Nanobody mutations against 6-carboxy-5,6,7,8-tetrahydropterin synthase

The target is 6-carboxy-5,6,7,8-tetrahydropterin synthase from Gemmatimonadota.

Target sequence: MFLLNVKASYDSAHFLRNYKGRCENLHGHHYVVEAGLAFDDVGEGGMAFDFTDAKRHLRAIAGELDHRNINDLEPFTTLEPSAENQARWIFEEMQGRLGEMAQHLVYVRVWETPNQWAQYSLKPTW

Starting nanobody, numbered sequentially along the chain: QVQLQESGGGLVQAGGSLRLSCAASGNINPFGAKGWYRQAPGKEREFVAAITYRGYTNYADSVKGRFTISRDNAKNTVYLQMNSLKPEDTAVYYCASFPRGYWGQGTQVTVSS

A model of the two together, with the target as the first chain:
């Protein structure tokens, strides 16, 4: 089994609507997002997958969030823009963009800071 | 319980059109990507099209330019407009929610030559 990892970053602001505390106020992060893809063998051309396609899709999604208030972007106009919900939403956007390769997507991990992350996966990654 | 329900299949002559619908309910994430697969007799199931919540679309090469996927997020419903149909498009078409393997029961599309 091969695991391939790609990453992108975005600088975004947000606030949590139904939370008391510092996150209730508009604030920003430098996010790093990672996507992991798993393959059992190599495919056509002797590669498990072309990193360029996965990286391009992840960068496109990150670019939609970059320099934005995430609360202004669907689905975050109604879904709380926590790191957890960002990770799940990015995972699901990646699935659609990968199309027939979506079955290989294992996880998306969103780092709010260098010290903390939220991850979404369909199965445990440990 | 049925969480993905396809409709709109049938018999059509080559060059004709059909529009498939898939209503999602229950545990199907409304913000998730959805799509269509098809399976012809004696063949493996193949990807046809996918659409993300924000409207990004992906198509198999064999259907590009002839099929259009769309979604209505308020109704949690996905559509597949199939134009310029060929006998090779004959298959059972399955709505899918990515990637948990939730599938509808399928709708038969038959394209006569």

All structures and outcomes here are computed predictions, and none comes from a binding measurement.

1. F31S+P99V ranks about level with the starting design. In CDR1, F31 rests against target P75, whereas serine hydrogen-bonds to target E92. In CDR3, P99 lies against target Q95 and L122, and valine meets E92 instead. Binder A50 and F98 gain contacts with target G96 and Q95, but binder R54 loses its hydrogen bond to the target E74 backbone. These gains and losses may cancel, and the starting design remains the baseline.

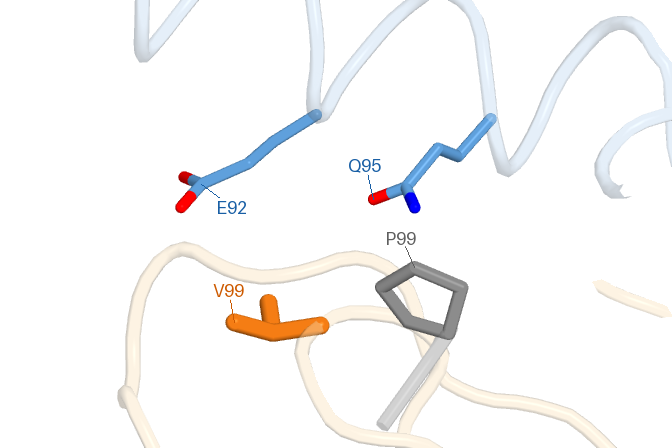
P99V near target E92 and Q95, with the old binder laid onto the new pose, the old side chain gray, the new one orange and target residues blue. In every panel, a dashed line is a polar contact in that particular model; the text goes by what most predictions agree on, which may be fewer bonds.

2. N29F is favored by the calculation. This CDR1 position trades a hydrogen bond to target E92 for packing against R88 and E92 on the same helix. Both are charged, but their carbon stems offer a surface for a ring, and covering it probably pays better than an exposed hydrogen bond. Binder A50 and N58 also settle against target G96 and G99, respectively. This candidate becomes the baseline.

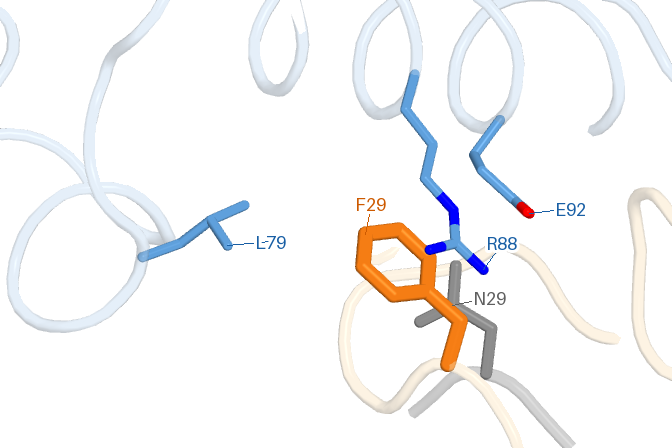
N29F with target L79, R88 and E92.

3. G32L+N58Q ranks far lower, and the complex cannot be modelled reliably. In the baseline, G32 of CDR1 only grazes target E92, while N58 of CDR2 hydrogen-bonds to the target R97 backbone and lies against G99. Leucine may not fit where glycine does, or the longer glutamine may overshoot its backbone partner. Either could be responsible, and neither is kept.

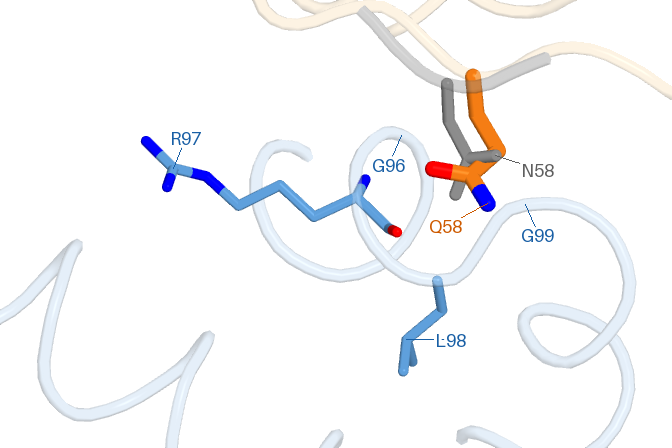
N58Q beside target G96, R97, L98 and G99.

4. T52A+P99W ranks higher. In CDR2, alanine gives up threonine's hydrogen bond to target E93 but stays snug against E93 and G96, and the backbone of binder R54 gains a hydrogen bond to E93. A smaller side chain may let the loop sit better on the helix. W99 merely brushes target Q95, where proline leaned on L122, so its contacts suggest no obvious benefit. The credit cannot be divided, and both mutations enter the baseline.

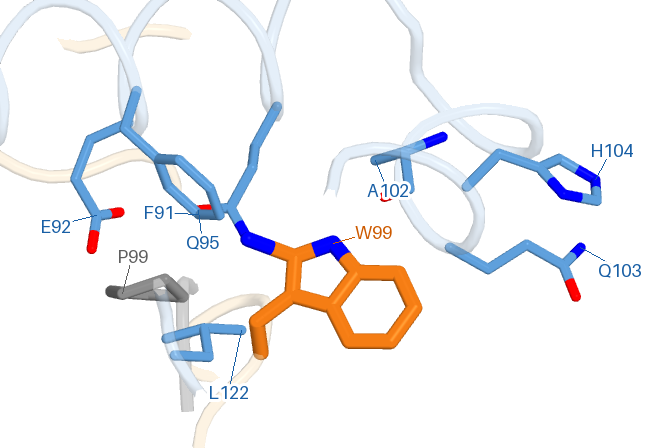
P99W among target F91, E92, Q95, A102, Q103, H104 and L122.

5. Y56R is strongly disfavored, leaving no dependable model of the complex. The CDR2 tyrosine lies against target H57 and R97, with the target's own R56 nearby. An aromatic ring suits the flat faces of histidine and arginine. The mutation removes that ring and brings positive charge to an already basic patch, which is a likely reason for the drop. Y56 stays.

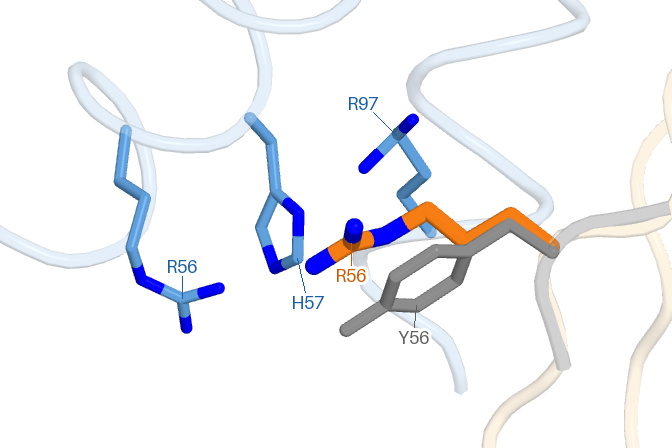
Binder Y56R near target R56, H57 and R97, with the variant laid onto the earlier design's pose.

6. With Y53W+N58L, the candidate ranks far below the baseline and its placement is uncertain. Y53 in CDR2 hydrogen-bonds to target E74 and covers E74 and P75, while its backbone bonds to E93. Tryptophan is bulkier and lacks the hydroxyl. Leucine at 58 is about the size of asparagine but has no amide to bond with the target R97 backbone. Both changes are plausible liabilities, and both are dropped.

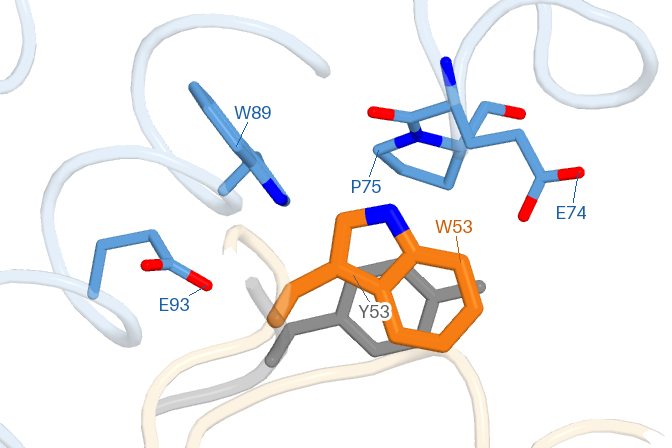
Y53W with target E74, P75, W89 and E93.

7. The calculation disfavors F31D+F98D. F31 covers the nonpolar target residues P75 and L79, while D31 ends up against E92, placing two negative charges together. In CDR3, F98 rests on target Q95 and A102, but aspartate only skims Q95 and L122. Binder R54 gains packing against E93, yet binder A33 and Y53 lose their hydrogen bonds to E92 and E74, and A50 leaves G96. Repulsion and lost packing may both contribute. The baseline stands.

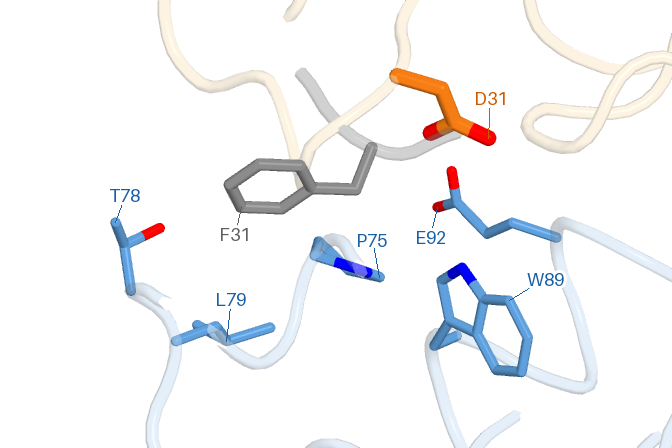
F31D near target P75, T78, L79, W89 and E92.

8. Y53I+R54Y ranks much lower, with no trustworthy binding geometry. Baseline R54, in CDR2, forms a salt bridge with target E64, hydrogen-bonds to the E74 backbone and lies along W89, while its own backbone bonds to E93. Tyrosine cannot supply the charge, and isoleucine at 53 removes the ring that covers target E74 and P75. The pair is set aside without showing which loss matters more.

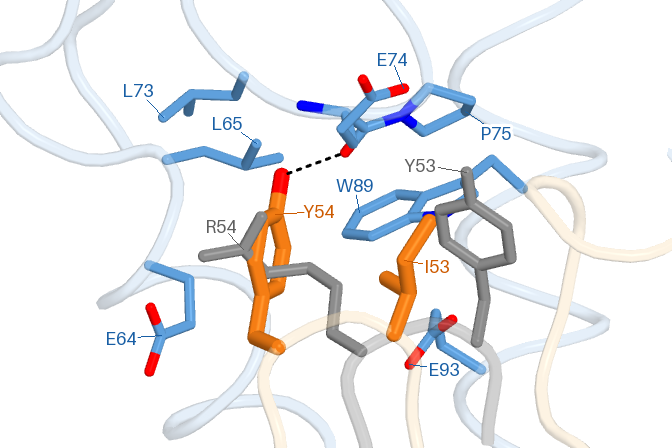
Y53I+R54Y amid target E64, L65, L73, E74, P75, W89 and E93.

9. F31W+R54Y is heavily disfavored too, and its position on the target is unresolved. Tryptophan puts a larger ring where F31 meets target P75 and L79, and tyrosine again removes the charge that pairs with target E64. The mutation shared with the previous candidate casts suspicion on R54Y, although F31W could do harm of its own. Neither is carried forward.

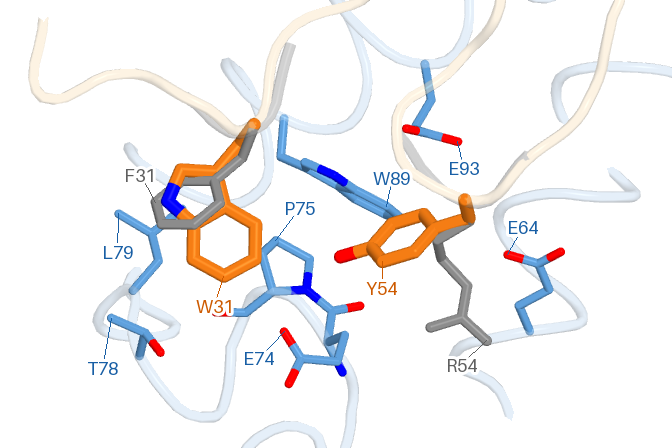
F31W+R54Y near target E64, E74, P75, T78, L79, W89 and E93, with the variant laid onto the earlier design's pose.

10. R54F ranks far lower, and no reliable complex emerges. Phenylalanine could in principle stack on target W89, but its side chain can neither pair with E64 nor donate a hydrogen bond to the E74 backbone. This single mutation shows that replacing the arginine is enough for a large drop, consistent with both tyrosine candidates. The site appears to need charge and hydrogen bonding as well as bulk, so R54 stays.

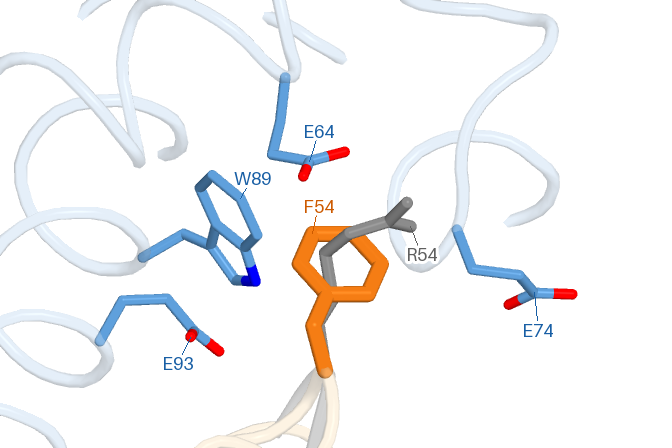
R54F beside target E64, E74, W89 and E93.

11. A33R is strongly disfavored by the calculation, which cannot place the nanobody with any certainty. A33 in CDR1 hydrogen-bonds to target E92 through its backbone, so the main chain is already close to the helix. Arginine might look attractive next to a glutamate, but there is probably too little room for it. The baseline keeps alanine.

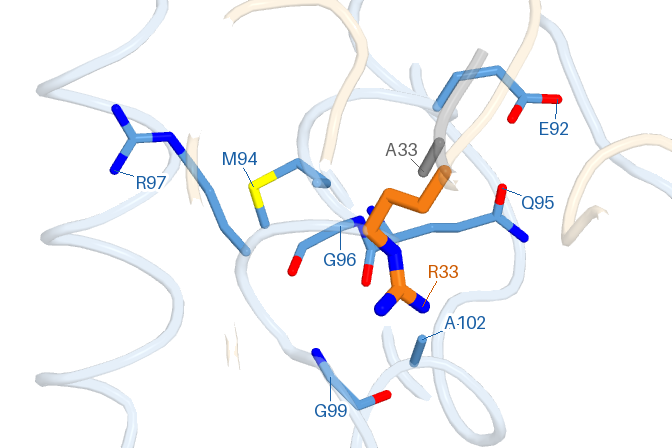
A33R near target E92, M94, Q95, G96, R97, G99 and A102, with the variant laid onto the earlier design's pose.

12. F31L+A50P ranks well below the baseline, a large drop with no credible pose to inspect. Leucine keeps the nonpolar character that suits target P75 and L79. At the start of CDR2, where A50 touches target G96, proline removes a backbone NH and could distort the strand. Since position 31 accepted serine in the first candidate, proline is the likelier culprit, though it is not tested alone. Both are discarded.

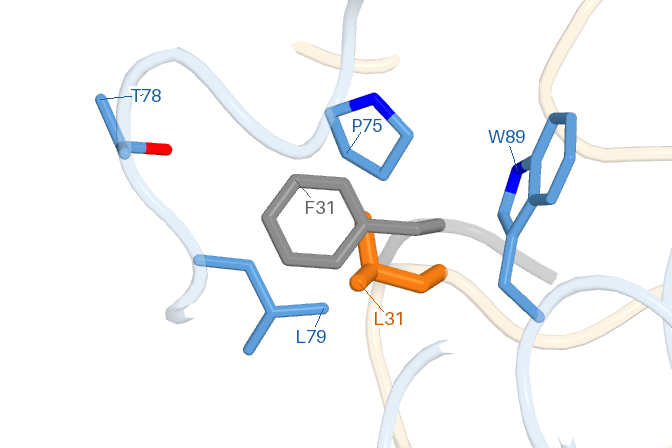
F31L with target P75, T78, L79 and W89.

13. F29N+A52T, which restores two starting residues, ranks far lower. F29 spans target L79, R88 and E92, whereas asparagine touches R88, hydrogen-bonds to E92 and loses L79. T52 regains its hydrogen bond to target E93, but the backbone bonds from binder A33 to E92 and from R54 to E93 disappear. Nonpolar packing and close backbone contact seem to be worth more here than the recovered side-chain bonds. F29 and A52 remain.

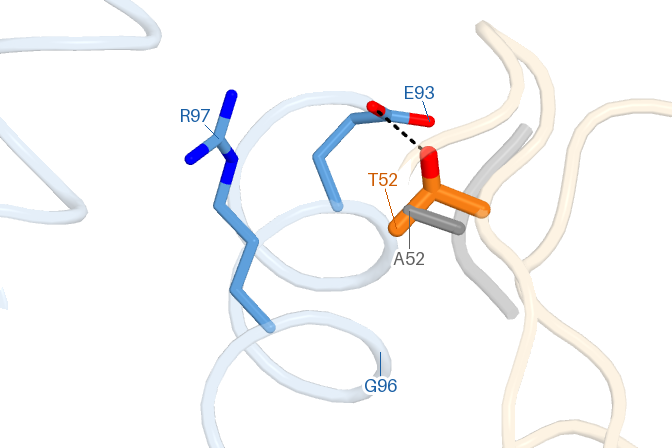
A52T against target E93, G96 and R97.

14. Y53S+R100K is disfavored by a wide margin. Serine hydrogen-bonds to target W89 and E93 and retains the backbone bond to E93, but gives up tyrosine's contacts with E74 and P75. In CDR3, R100 only just reaches target L122, and lysine makes no lasting contact. Binder A33 also loses its bond to E92, and A50 comes away from G96. With R100 contributing so little contact, the missing ring is the more probable cause. The baseline is unchanged.

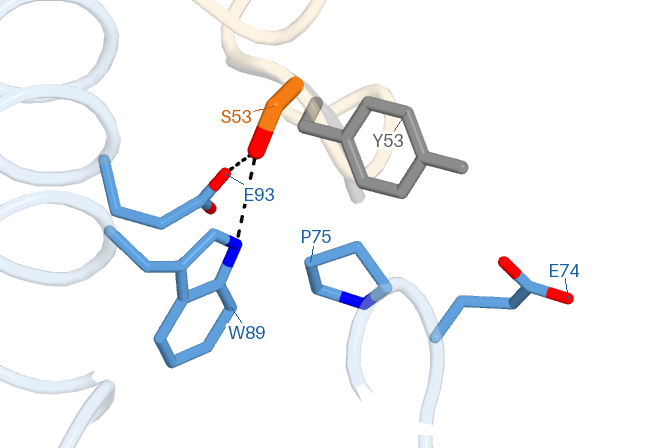
Y53S near target E74, P75, W89 and E93.

15. W99V+R100I ranks higher. Valine nestles against target L122, a natural nonpolar partner, where tryptophan only brushed Q95. Isoleucine lightly touches target K123 in place of arginine's glancing contact with L122. Better packing at 99 may help, as may removing a positive charge near that lysine, but the two effects are not separated. Both mutations join the baseline.

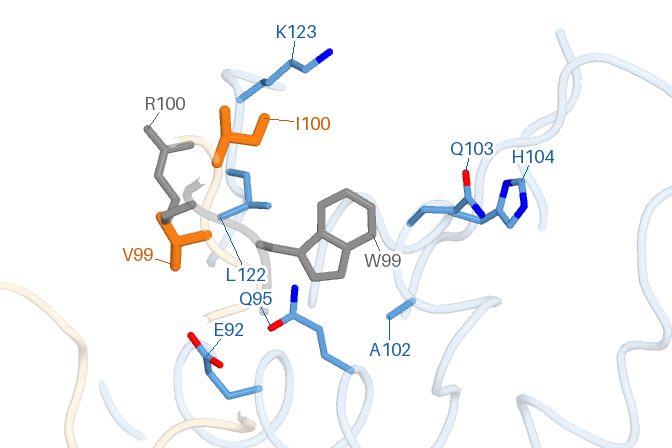
W99V+R100I with target E92, Q95, A102, Q103, H104, L122 and K123.

16. The calculation ranks Y53R+F98L far lower and gives no convincing arrangement of the two chains. Arginine might in principle pair with target E74, but it replaces the ring lying over E74 and P75. Leucine offers less surface than F98 to target Q95 and A102. The result fits a preference for the original aromatics without establishing it for either position, and both mutations are dropped.

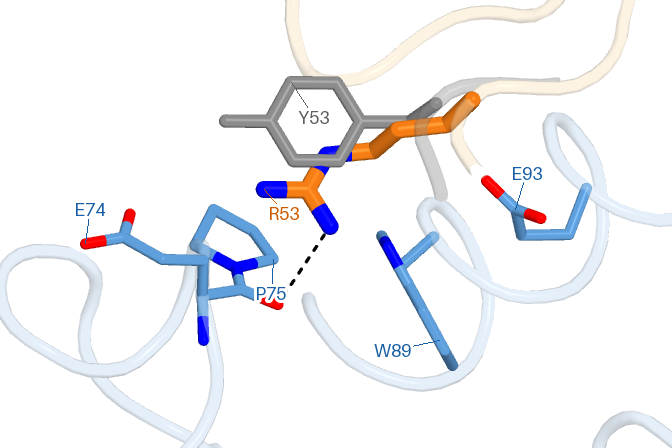
Y53R beside target E74, P75, W89 and E93.

17. R54E is sharply disfavored, and the modelled complex is unreliable. The arginine's salt bridge to target E64 and its hydrogen bond to the E74 backbone both call for what glutamate lacks, a positive group that donates hydrogen bonds. The mutation also brings negative charge toward target E64, E74 and E93. Repulsion probably adds to the loss already seen with uncharged replacements, and the baseline holds.

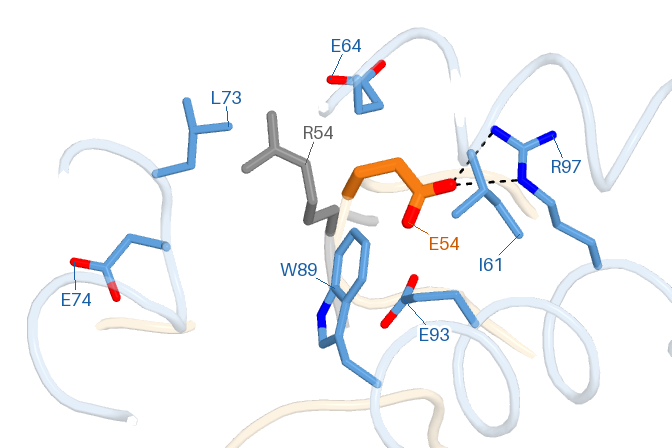
R54E among target I61, E64, L73, E74, W89, E93 and R97.

The best design overall is candidate 15, which differs from the start by N29F+T52A+P99V+R100I. It ranks far higher than the starting nanobody, and its interface is predicted with confidence.

Final sequence: QVQLQESGGGLVQAGGSLRLSCAASGNIFPFGAKGWYRQAPGKEREFVAAIAYRGYTNYADSVKGRFTISRDNAKNTVYLQMNSLKPEDTAVYYCASFVIGYWGQGTQVTVSS

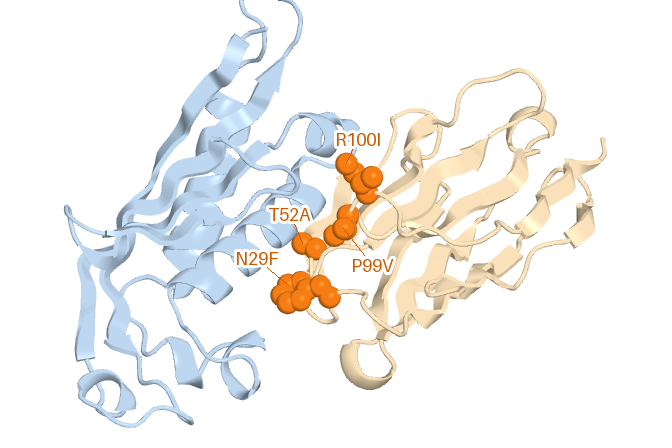
The whole final complex, with the target pale blue, the binder pale orange and the side chains that differ from the start shown as orange spheres.

The predictions favor a binder that sits close against the target helix running through R88 to R97, with CDR2 carrying much of the interface. Single mutations give the clearest guidance: arginine at binder 54 to reach target E64, E74 and W89, tyrosine at 56 against H57 and R97, phenylalanine at 29 over R88 and E92, and a small residue at 33, whose backbone bonds to E92.

Paired mutations give softer support for alanine at binder 52 against target E93 and G96, tyrosine at 53 over E74 and P75, asparagine at 58 for the R97 backbone, and phenylalanine at 98 on Q95 and A102. They also favor valine at 99 against L122 together with isoleucine at 100. Binder F31 covers target P75 and L79, though it may be replaceable, and framework F47 rests on target G99 and E100 but is never varied.

The changes to avoid, by these calculations, are removing or reversing the charge at binder 54 and putting arginine at 33 or 56. Acidic residues near target E92, proline at binder 50 and bulk at 32 are suspect on weaker evidence. Extra side-chain hydrogen bonds are generally not predicted to make up for lost aromatic packing and backbone contact.